The target is a phosphodiester glycosidase domain-containing protein from Catenulisporales, possibly a single domain of it.

Target sequence: MTNTGTGWRLSDADDAGVGYDGEQARRLIGSRFAWATAETWFAADDGRRLGVVTNGARAMVILVNGDDDPGEHLAAFGAEGESCGYILANGQSDTYADRDTVPLDTAGRAVAHLIDHGTWPDDVGVIADRGDPT

Starting minibinder sequence: RRRIRLARFPSPPYAPPEPIAELDDDGRATFRVVDRLGGAPFLDFGTATLNPDGSFSAKHTIRRVTEEEAAR

Co-folded model of the target and the binder:
């Protein structure tokens, strides 16, 4: 296993510049809640950014394609309600609609797939935030 | 008086957003922030609360808006 930075690198906090493959990213995301979780960001060589915030049970996962791209986020279409406890890097605890998040295991799988294959898995919902005004 | 710096999500939070929300005596604030991502205006608005354990909580709505809405 190498940290050559061949595609995606951790871009937050103390690990900036460390290269990650999909399995490494999945393991990091799955462990962050135990540390009173800060949000996690990865950066690709092509300018894409991939962000994850978890509350230990679910995660908000966002992909942006470059500077000032509104991006897209993973969705659980059909989920109702909201969950709290998403800890951002500045210590802020957010509440998000469950529709706008996915279960943590799903987030880890999807992030790994994106890093390794460049696409989201076929079975995960995506909301394109760069879409129509509402 | 205590202040919190609002974070943007789902956009990349490379820096805390402006403005800084001021908490009232009950530890609450409301906020309304207009940002641009790729030229498209977004509105981030909601509430923030200082929790008893010293952490901060926020519930906010982030949505793409028209130029007219952004100007209000």
């Amino acid at each position: 296993m190498t940290n050559t930075g061949t595609g995606w690198r951790l871009s937050d906090a103390d690990d900036a510049g460390v290269g990650y493959d999909g399995e490494q990213a999945r393991r990091l995301i799955g462990s962050r809640f135990a540390w009173a979780t800060a949000e996690t960001w990865f950066a690709a060589d092509d300018g894409r950014r991939l962000g994850v915030v978890t509350n230990g049970a679910r995660a908000m996962v966002i992909l942006v394609n470059g500077d000032d791209d509104p991006g897209e986020h993973l969705a659980a279409f059909g989920a109702e309600g909201e969950s709290c406890g998403y800890i951002l890097a500045n210590g802020q605890s957010d509440t998000y609609a469950d529709r706008d998040t996915v279960p943590l295991d799903t987030a880890g799988r999807a992030v790994a797939h994106l890093i390794d294959h460049g696409t989201w898995p076929d079975d995960v919902g995506v909301i394109a935030d760069r879409g129509d005004p509402t | 008086r205590r202040r919190i710096r609002l974070a943007r999500f789902p956009s990349p939070p490379y820096a805390p957003p402006e403005p800084i929300a001021e908490l009232d005596d009950d530890g609450r604030a409301t906020f309304r922030v207009v940002d641009r991502l790729g030229g498209a205006p977004f509105l981030d608005f909601g509430t923030a609360t200082l929790n008893p354990d010293g952490s901060f909580s926020a519930k906010h709505t982030i949505r793409r808006v028209t130029e007219e809405e952004a100007a209000r």

All structures and effects described here are model predictions, untested by experiment.

The first mutant combines P10W, in a binder loop, with R64Q, in strand 5. The starting design cannot be placed reliably on the target, so neither original residue has assignable contacts. The pair is predicted to be neutral. Placement remains uncertain, and the starting sequence stays as the working design.

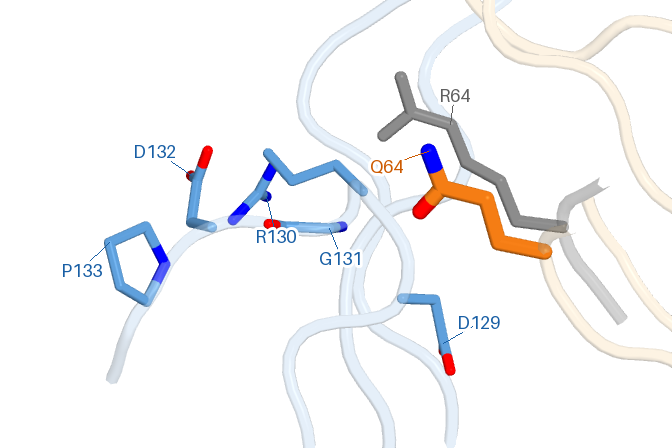
Binder edit R64Q, with the old side chain in gray, the new one in orange and target residues D129 to P133 in blue. Here and below, any dashes link polar atoms that lie close in one sampled model; some don't hold up in repeat predictions, and the text doesn't count them.

F42Y and F56V replace phenylalanines in binder strands 4 and 5, again without known partners. The predicted effect is positive, and both edits enter the working design. Y42 now rests against target P70, while V56 lies against target Q92 and forms a backbone hydrogen bond with target S93. Valine's preference for β-structure may encourage strand pairing, although either edit could be responsible.

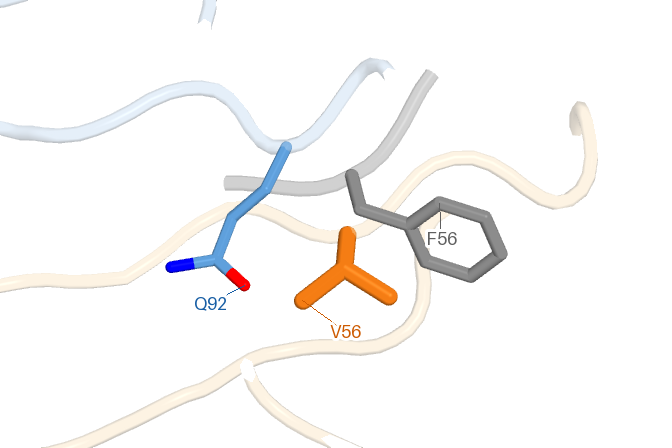
Binder edit F56V beside target Q92.

R63Y and R64L alter the end of strand 5. Both arginines hydrogen-bond to target T134, and R64 also bonds to the target's G131 backbone and lies along D132 and P133. The mutant is a poorer predicted binder. It has no dependable placement, suggesting that this polar target loop suits arginine better than more hydrophobic side chains.

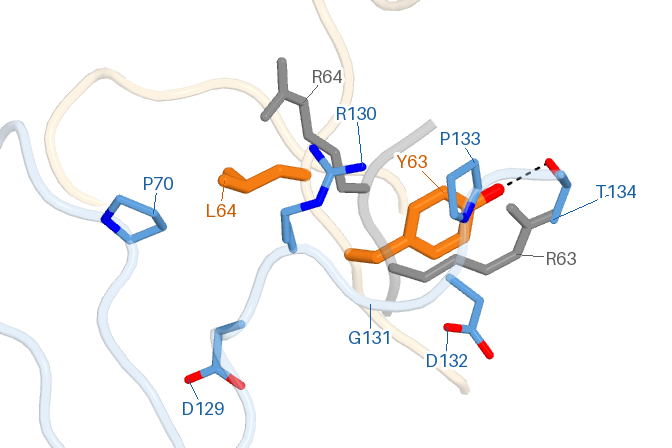
Binder edits R63Y and R64L with target P70 and D129 to T134.

L6R changes a loop leucine that grazes target Q92, and L37W a strand 3 leucine that sits against target P70. Together they are predicted to be deleterious. The binder's position becomes uncertain, so no new contacts explain the result; tryptophan may simply be too bulky here.

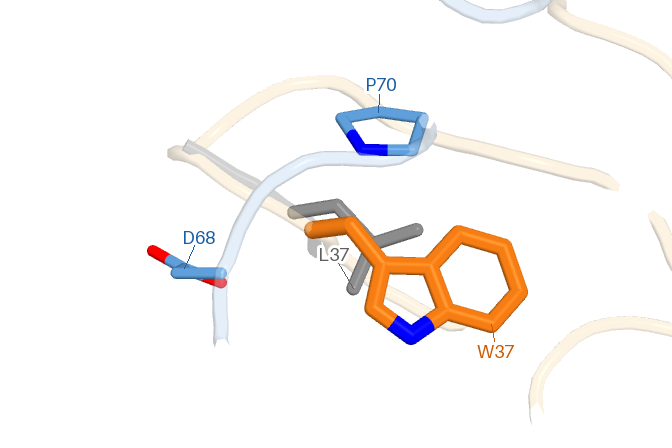
Binder edit L37W near target D68 and P70.

D44L and I62T affect binder residues in strands 4 and 5 that make no consistent contact with the target. This mutant is expected to be a stronger binder and becomes the working design. Neither new residue engages the target, but binder R64 gains a hydrogen bond to the target's R130 backbone, and binder K59 loses its packing against target E82. Any benefit is probably indirect, perhaps through the binder's own sheet.

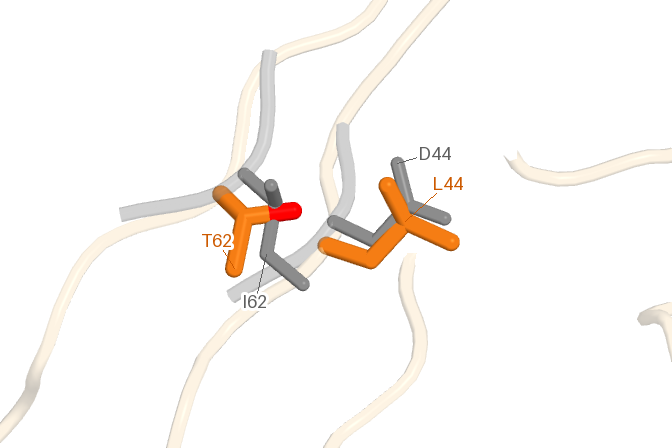
Binder edits D44L and I62T, with no target residue near enough to show.

P10R and P13A replace loop prolines that contact target I62 and W41, respectively, while G27D changes a strand 3 position with no regular target partner. The result is a better predicted binder, and all three edits are carried forward. R10 lies against target P70 and hydrogen-bonds to its backbone, A13 brushes target R49, and D27 remains unengaged. Nearby, binder S11 settles against target W41 and R49, and binder Y14 bonds to the target's G47 backbone. Removing the prolines may let the loop fit more closely, though no edit is isolated.

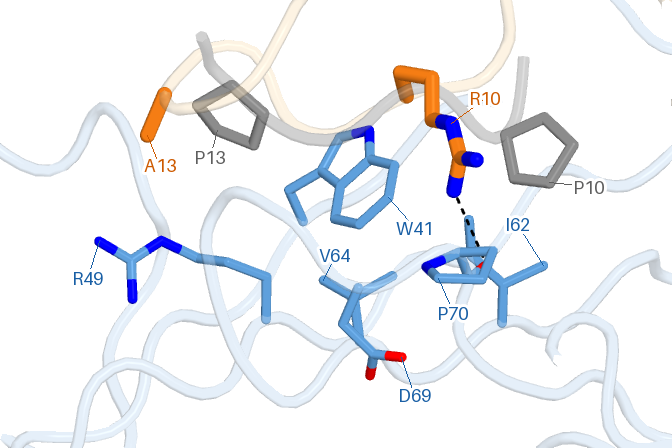
Binder edits P10R and P13A among target W41, R49, I62 and P70, with the old binder overlaid on the new pose.

L37A shortens the leucine beside target P70, and V56P replaces the valine that meets target Q92 and S93. The predicted effect is strongly negative. Both positions keep their partners, yet binder R10 leaves target P70 and binder Y14 loses its bond to target G47. A proline in the pairing strand, or reduced bulk at position 37, may shift the binder enough to disturb its loop.

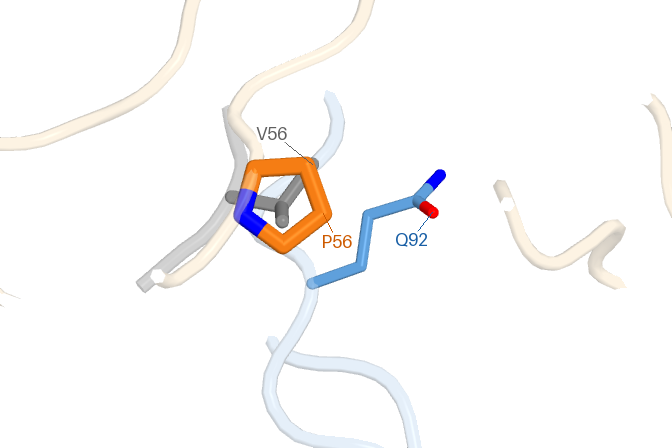
Binder edit V56P next to target Q92.

The next mutant carries A13L and K59E. A13 lightly contacts target R49, whereas K59, in strand 5, forms a salt bridge with target E82 and leans on target T95. A much weaker binder is expected. L13 only skims target R49 and D67, E59 puts a negative charge beside target E82, and binder R10 and Y14 lose their hydrogen bonds. Charge repulsion is a likely contributor.

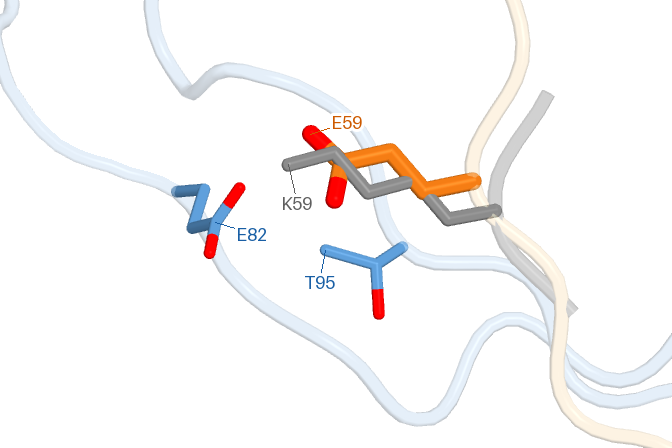
Binder edit K59E with target E82 and T95.

R10P removes the arginine bonded to target P70, and S57D changes a strand 5 serine in marginal contact with target S93. The combination is predicted to be highly deleterious. The proline returns to target I62 and D57 stays peripheral, while packing is lost between binder A7 and target Q92, and between binder S11 and target W41 and R49. This fits the idea that proline holds the loop in a less suitable shape.

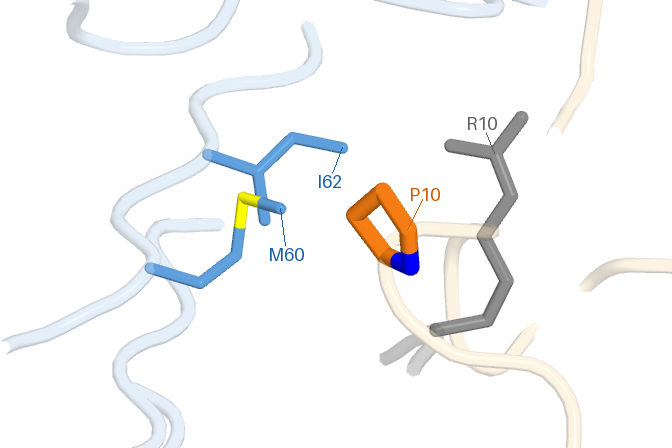
Binder edit R10P near target M60 and I62, with the old binder overlaid on the new pose.

A7F and V56I enlarge residues lying against target Q92, and K59L replaces the lysine paired with target E82. The mutant is a far poorer predicted binder. F7 adds contact with target N90 and I56 keeps the valine's partners, but L59 retains only target T95, and binder Y14 withdraws from target G47, R49 and G66. Extra hydrophobic surface apparently cannot compensate for the lost salt bridge and loop contacts.

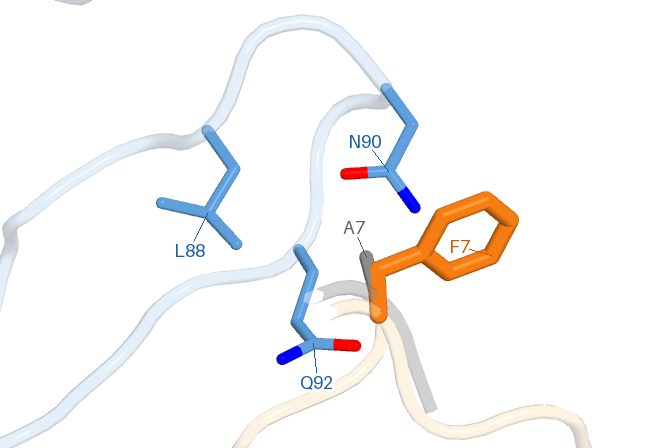
Binder edit A7F with target L88, N90 and Q92.

S11V alters the serine nestled against target W41 and R49, and R63W an arginine that now only grazes target T134. Their predicted effect is large and negative. V11 scarcely reaches target W41, W63 has no lasting partner, and binder R10 and Y14 both lose contacts. A branched side chain may fit poorly in the space serine occupies.

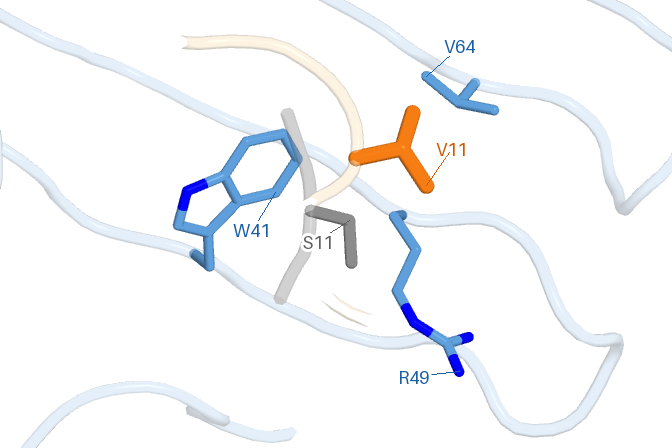
Binder edit S11V beside target W41, R49 and V64.

R10K, V56I and R64Q change residues that contact, in turn, target P70, target Q92 and S93, and target G131 to T134. This mutant is expected to be a much weaker binder. I56 preserves its contacts and binder A7 gains target N90, but K10 disengages, Q64 merely brushes target R130, and binder Y14 loosens. Lysine keeps the charge at position 10, so arginine's reach and guanidinium group may be what matters there.

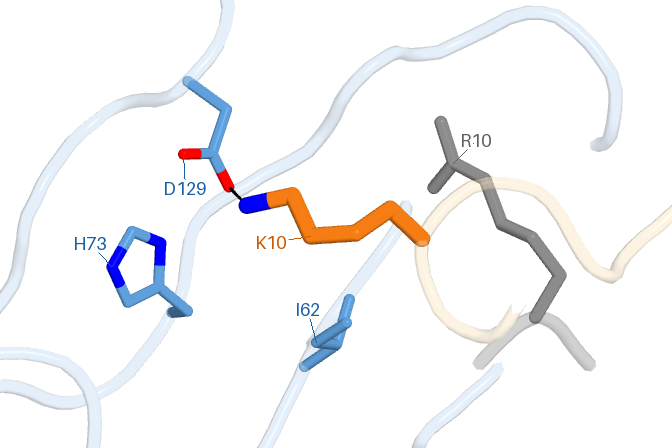
Binder edit R10K with target I62, H73 and D129, the old binder overlaid on the new pose.

R5Q replaces a strand 1 arginine at the edge of target Q92, and R64S the arginine running along target G131 to T134. The pair is predicted to be strongly deleterious. Q5 makes only glancing contact with target N90 and Q92, as does S64 with target D129 to G131, and binder Y14 again loses contacts. Serine is probably too short to hold this target loop.

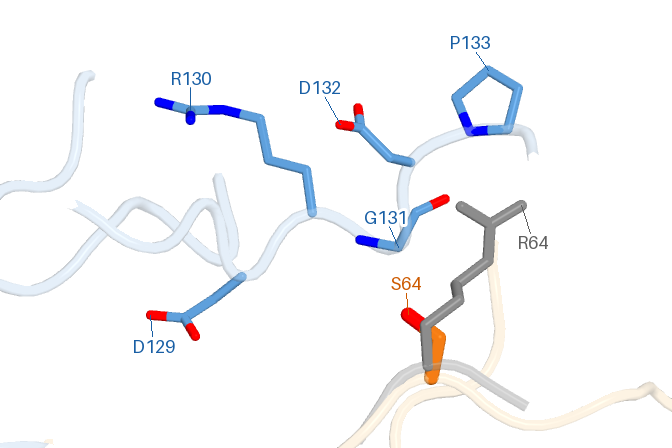
Binder edit R64S alongside target D129 to P133.

R10A and Y42K both change residues resting on target P70, with Y42 also meeting target R130. A far poorer predicted binder results. A10 only skims target E39 and W41, and K42 target D129. Binder K59 gains packing against target E82, but binder Y14 loosens. Losing the arginine and the aromatic ring around the target proline plausibly removes an anchor.

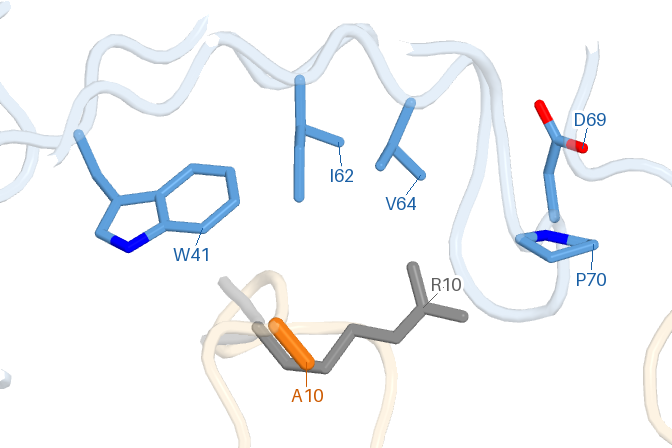
Binder edit R10A among target W41, I62, V64, D69 and P70.

S11A, S57D and K59H modify the serine against target W41 and R49, the serine grazing target S93, and the lysine paired with target E82. The predicted effect is negative. A11 and D57 keep the old contacts, H59 hydrogen-bonds to target E82, and binder Y42 gains a bond to the target's D129 backbone, while binder Y14 loses its bond to target G47. A small residue at 11 and a polar one at 59 may limit the damage, with histidine only partly replacing the salt bridge.

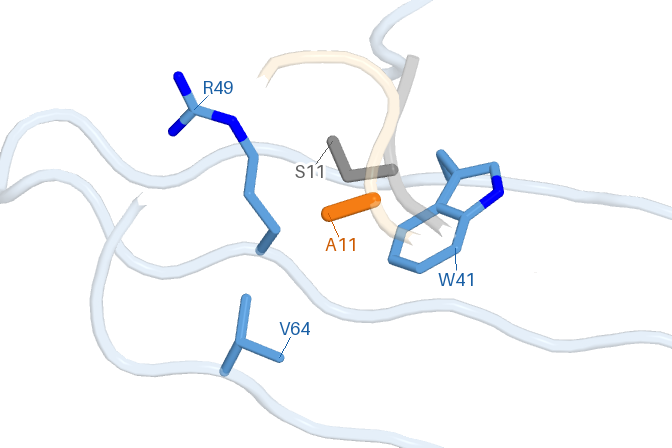
Binder edit S11A near target W41, R49 and V64.

S11T and A13L enlarge loop residues facing target R49, with S11 also against target W41, and R64Q replaces the arginine bonded to target G131 and T134. The mutant is expected to be a far weaker binder. Neither T11 nor L13 holds a contact, Q64 only brushes target R130 and G131, and binder Y14 and Y42 lose contacts too. Separate parts of the interface appear to suffer at once.

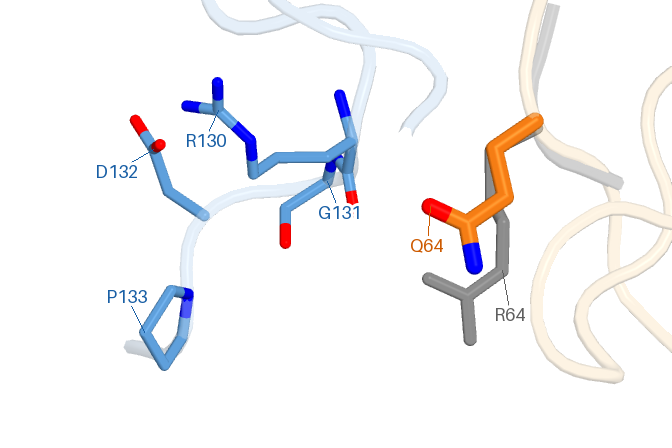
Binder edit R64Q with target R130 to P133.

F45E changes a strand 4 residue without a consistent target partner, and V56F restores the starting residue where valine meets target Q92 and S93. These edits are predicted to be highly deleterious. E45 stays unengaged; F56 keeps the backbone bond to target S93 but leaves target Q92, and binder A7, R10 and Y14 lose contacts. The ring may be too large here, and glutamate could also unsettle the binder's fold.

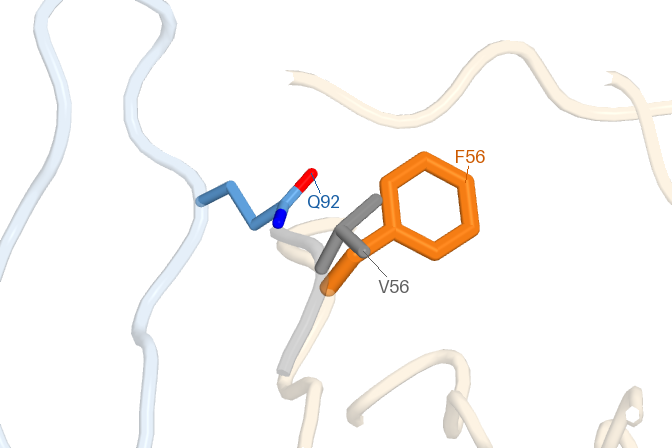
Binder edit V56F beside target Q92.

R10N and L37V shorten residues lying against target P70. They come with A58E, at a strand 5 alanine that contacts target Q92 and pairs with the backbone of target S93 and T95. The predicted effect is strongly negative. With no reliable placement, the cause is unclear, but glutamate may crowd the paired strands while the shorter side chains lose their reach.

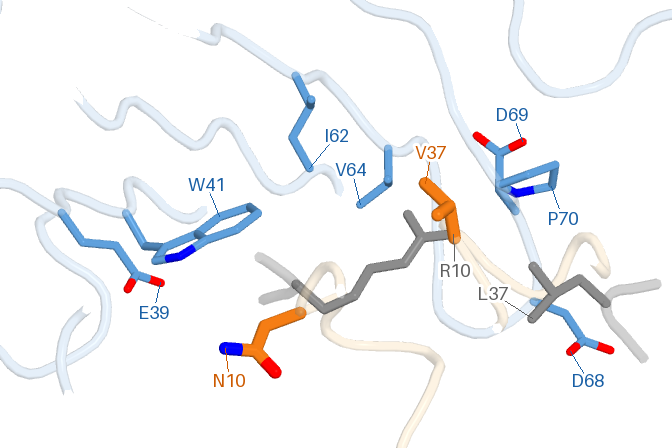
Binder edits R10N and L37V near target W41, I62, D68 and P70, with the mutant overlaid on the earlier design's pose.

A13D changes the alanine that brushes target R49, and L37T the leucine against target P70. This is a much poorer predicted binder. D13 forms a salt bridge with target R49 but also approaches the like-charged target D67. T37 only grazes target D68, and binder Y14 loses its bond to target G47. Repulsion and lost hydrophobic packing may together outweigh the new ion pair.

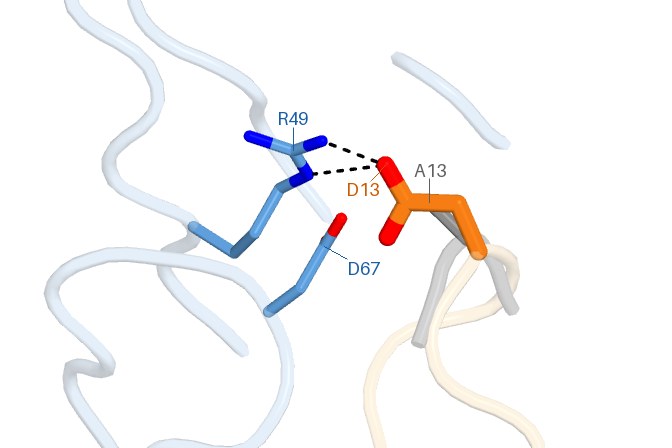
Binder edit A13D with target R49 and D67.

The best design overall carries P10R, P13A, G27D, F42Y, D44L, F56V and I62T. It is a far better predicted binder than the start, and its interface is modelled with confidence.

Final sequence: RRRIRLARFRSPAYAPPEPIAELDDDDRATFRVVDRLGGAPYLLFGTATLNPDGSVSAKHTTRRVTEEEAAR

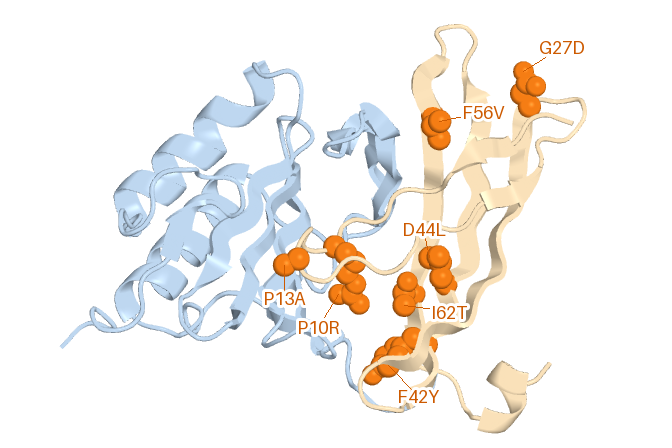
The whole final complex, with the target in pale blue, the binder in pale orange and side chains that differ from the start as orange spheres.

Against this target, the predictions favor a closely fitted binder loop with aromatic anchors. Binder F9 occupies a largely hydrophobic patch including target W41, V53, M60, I62 and L88, while binder Y14 lies across target R49, V64, G66 and D67 and bonds to target G47. Neither is edited, but Y14 loses that bond in most of the poorer mutants. Between them, the preferred binder residues are arginine at 10, reaching target P70, and small side chains at 11 and 13.

The predictions also favor pairing strand 5 with the target's S93 to T95 backbone, using valine at 56, alanine at 58 and lysine at 59 opposite target E82. Binder L37 and Y42 supply hydrophobic surface for target P70, and binder R64 holds the target's G131 to T134 loop. Because every mutant combines edits, these individual preferences are inferences. On that basis, the features to avoid are proline at 10 or 56, bulky or branched residues at 11 and 13, a large ring at 37 or 56, acidic residues at 13, 58 or 59, and shorter side chains at 10, 37 or 64.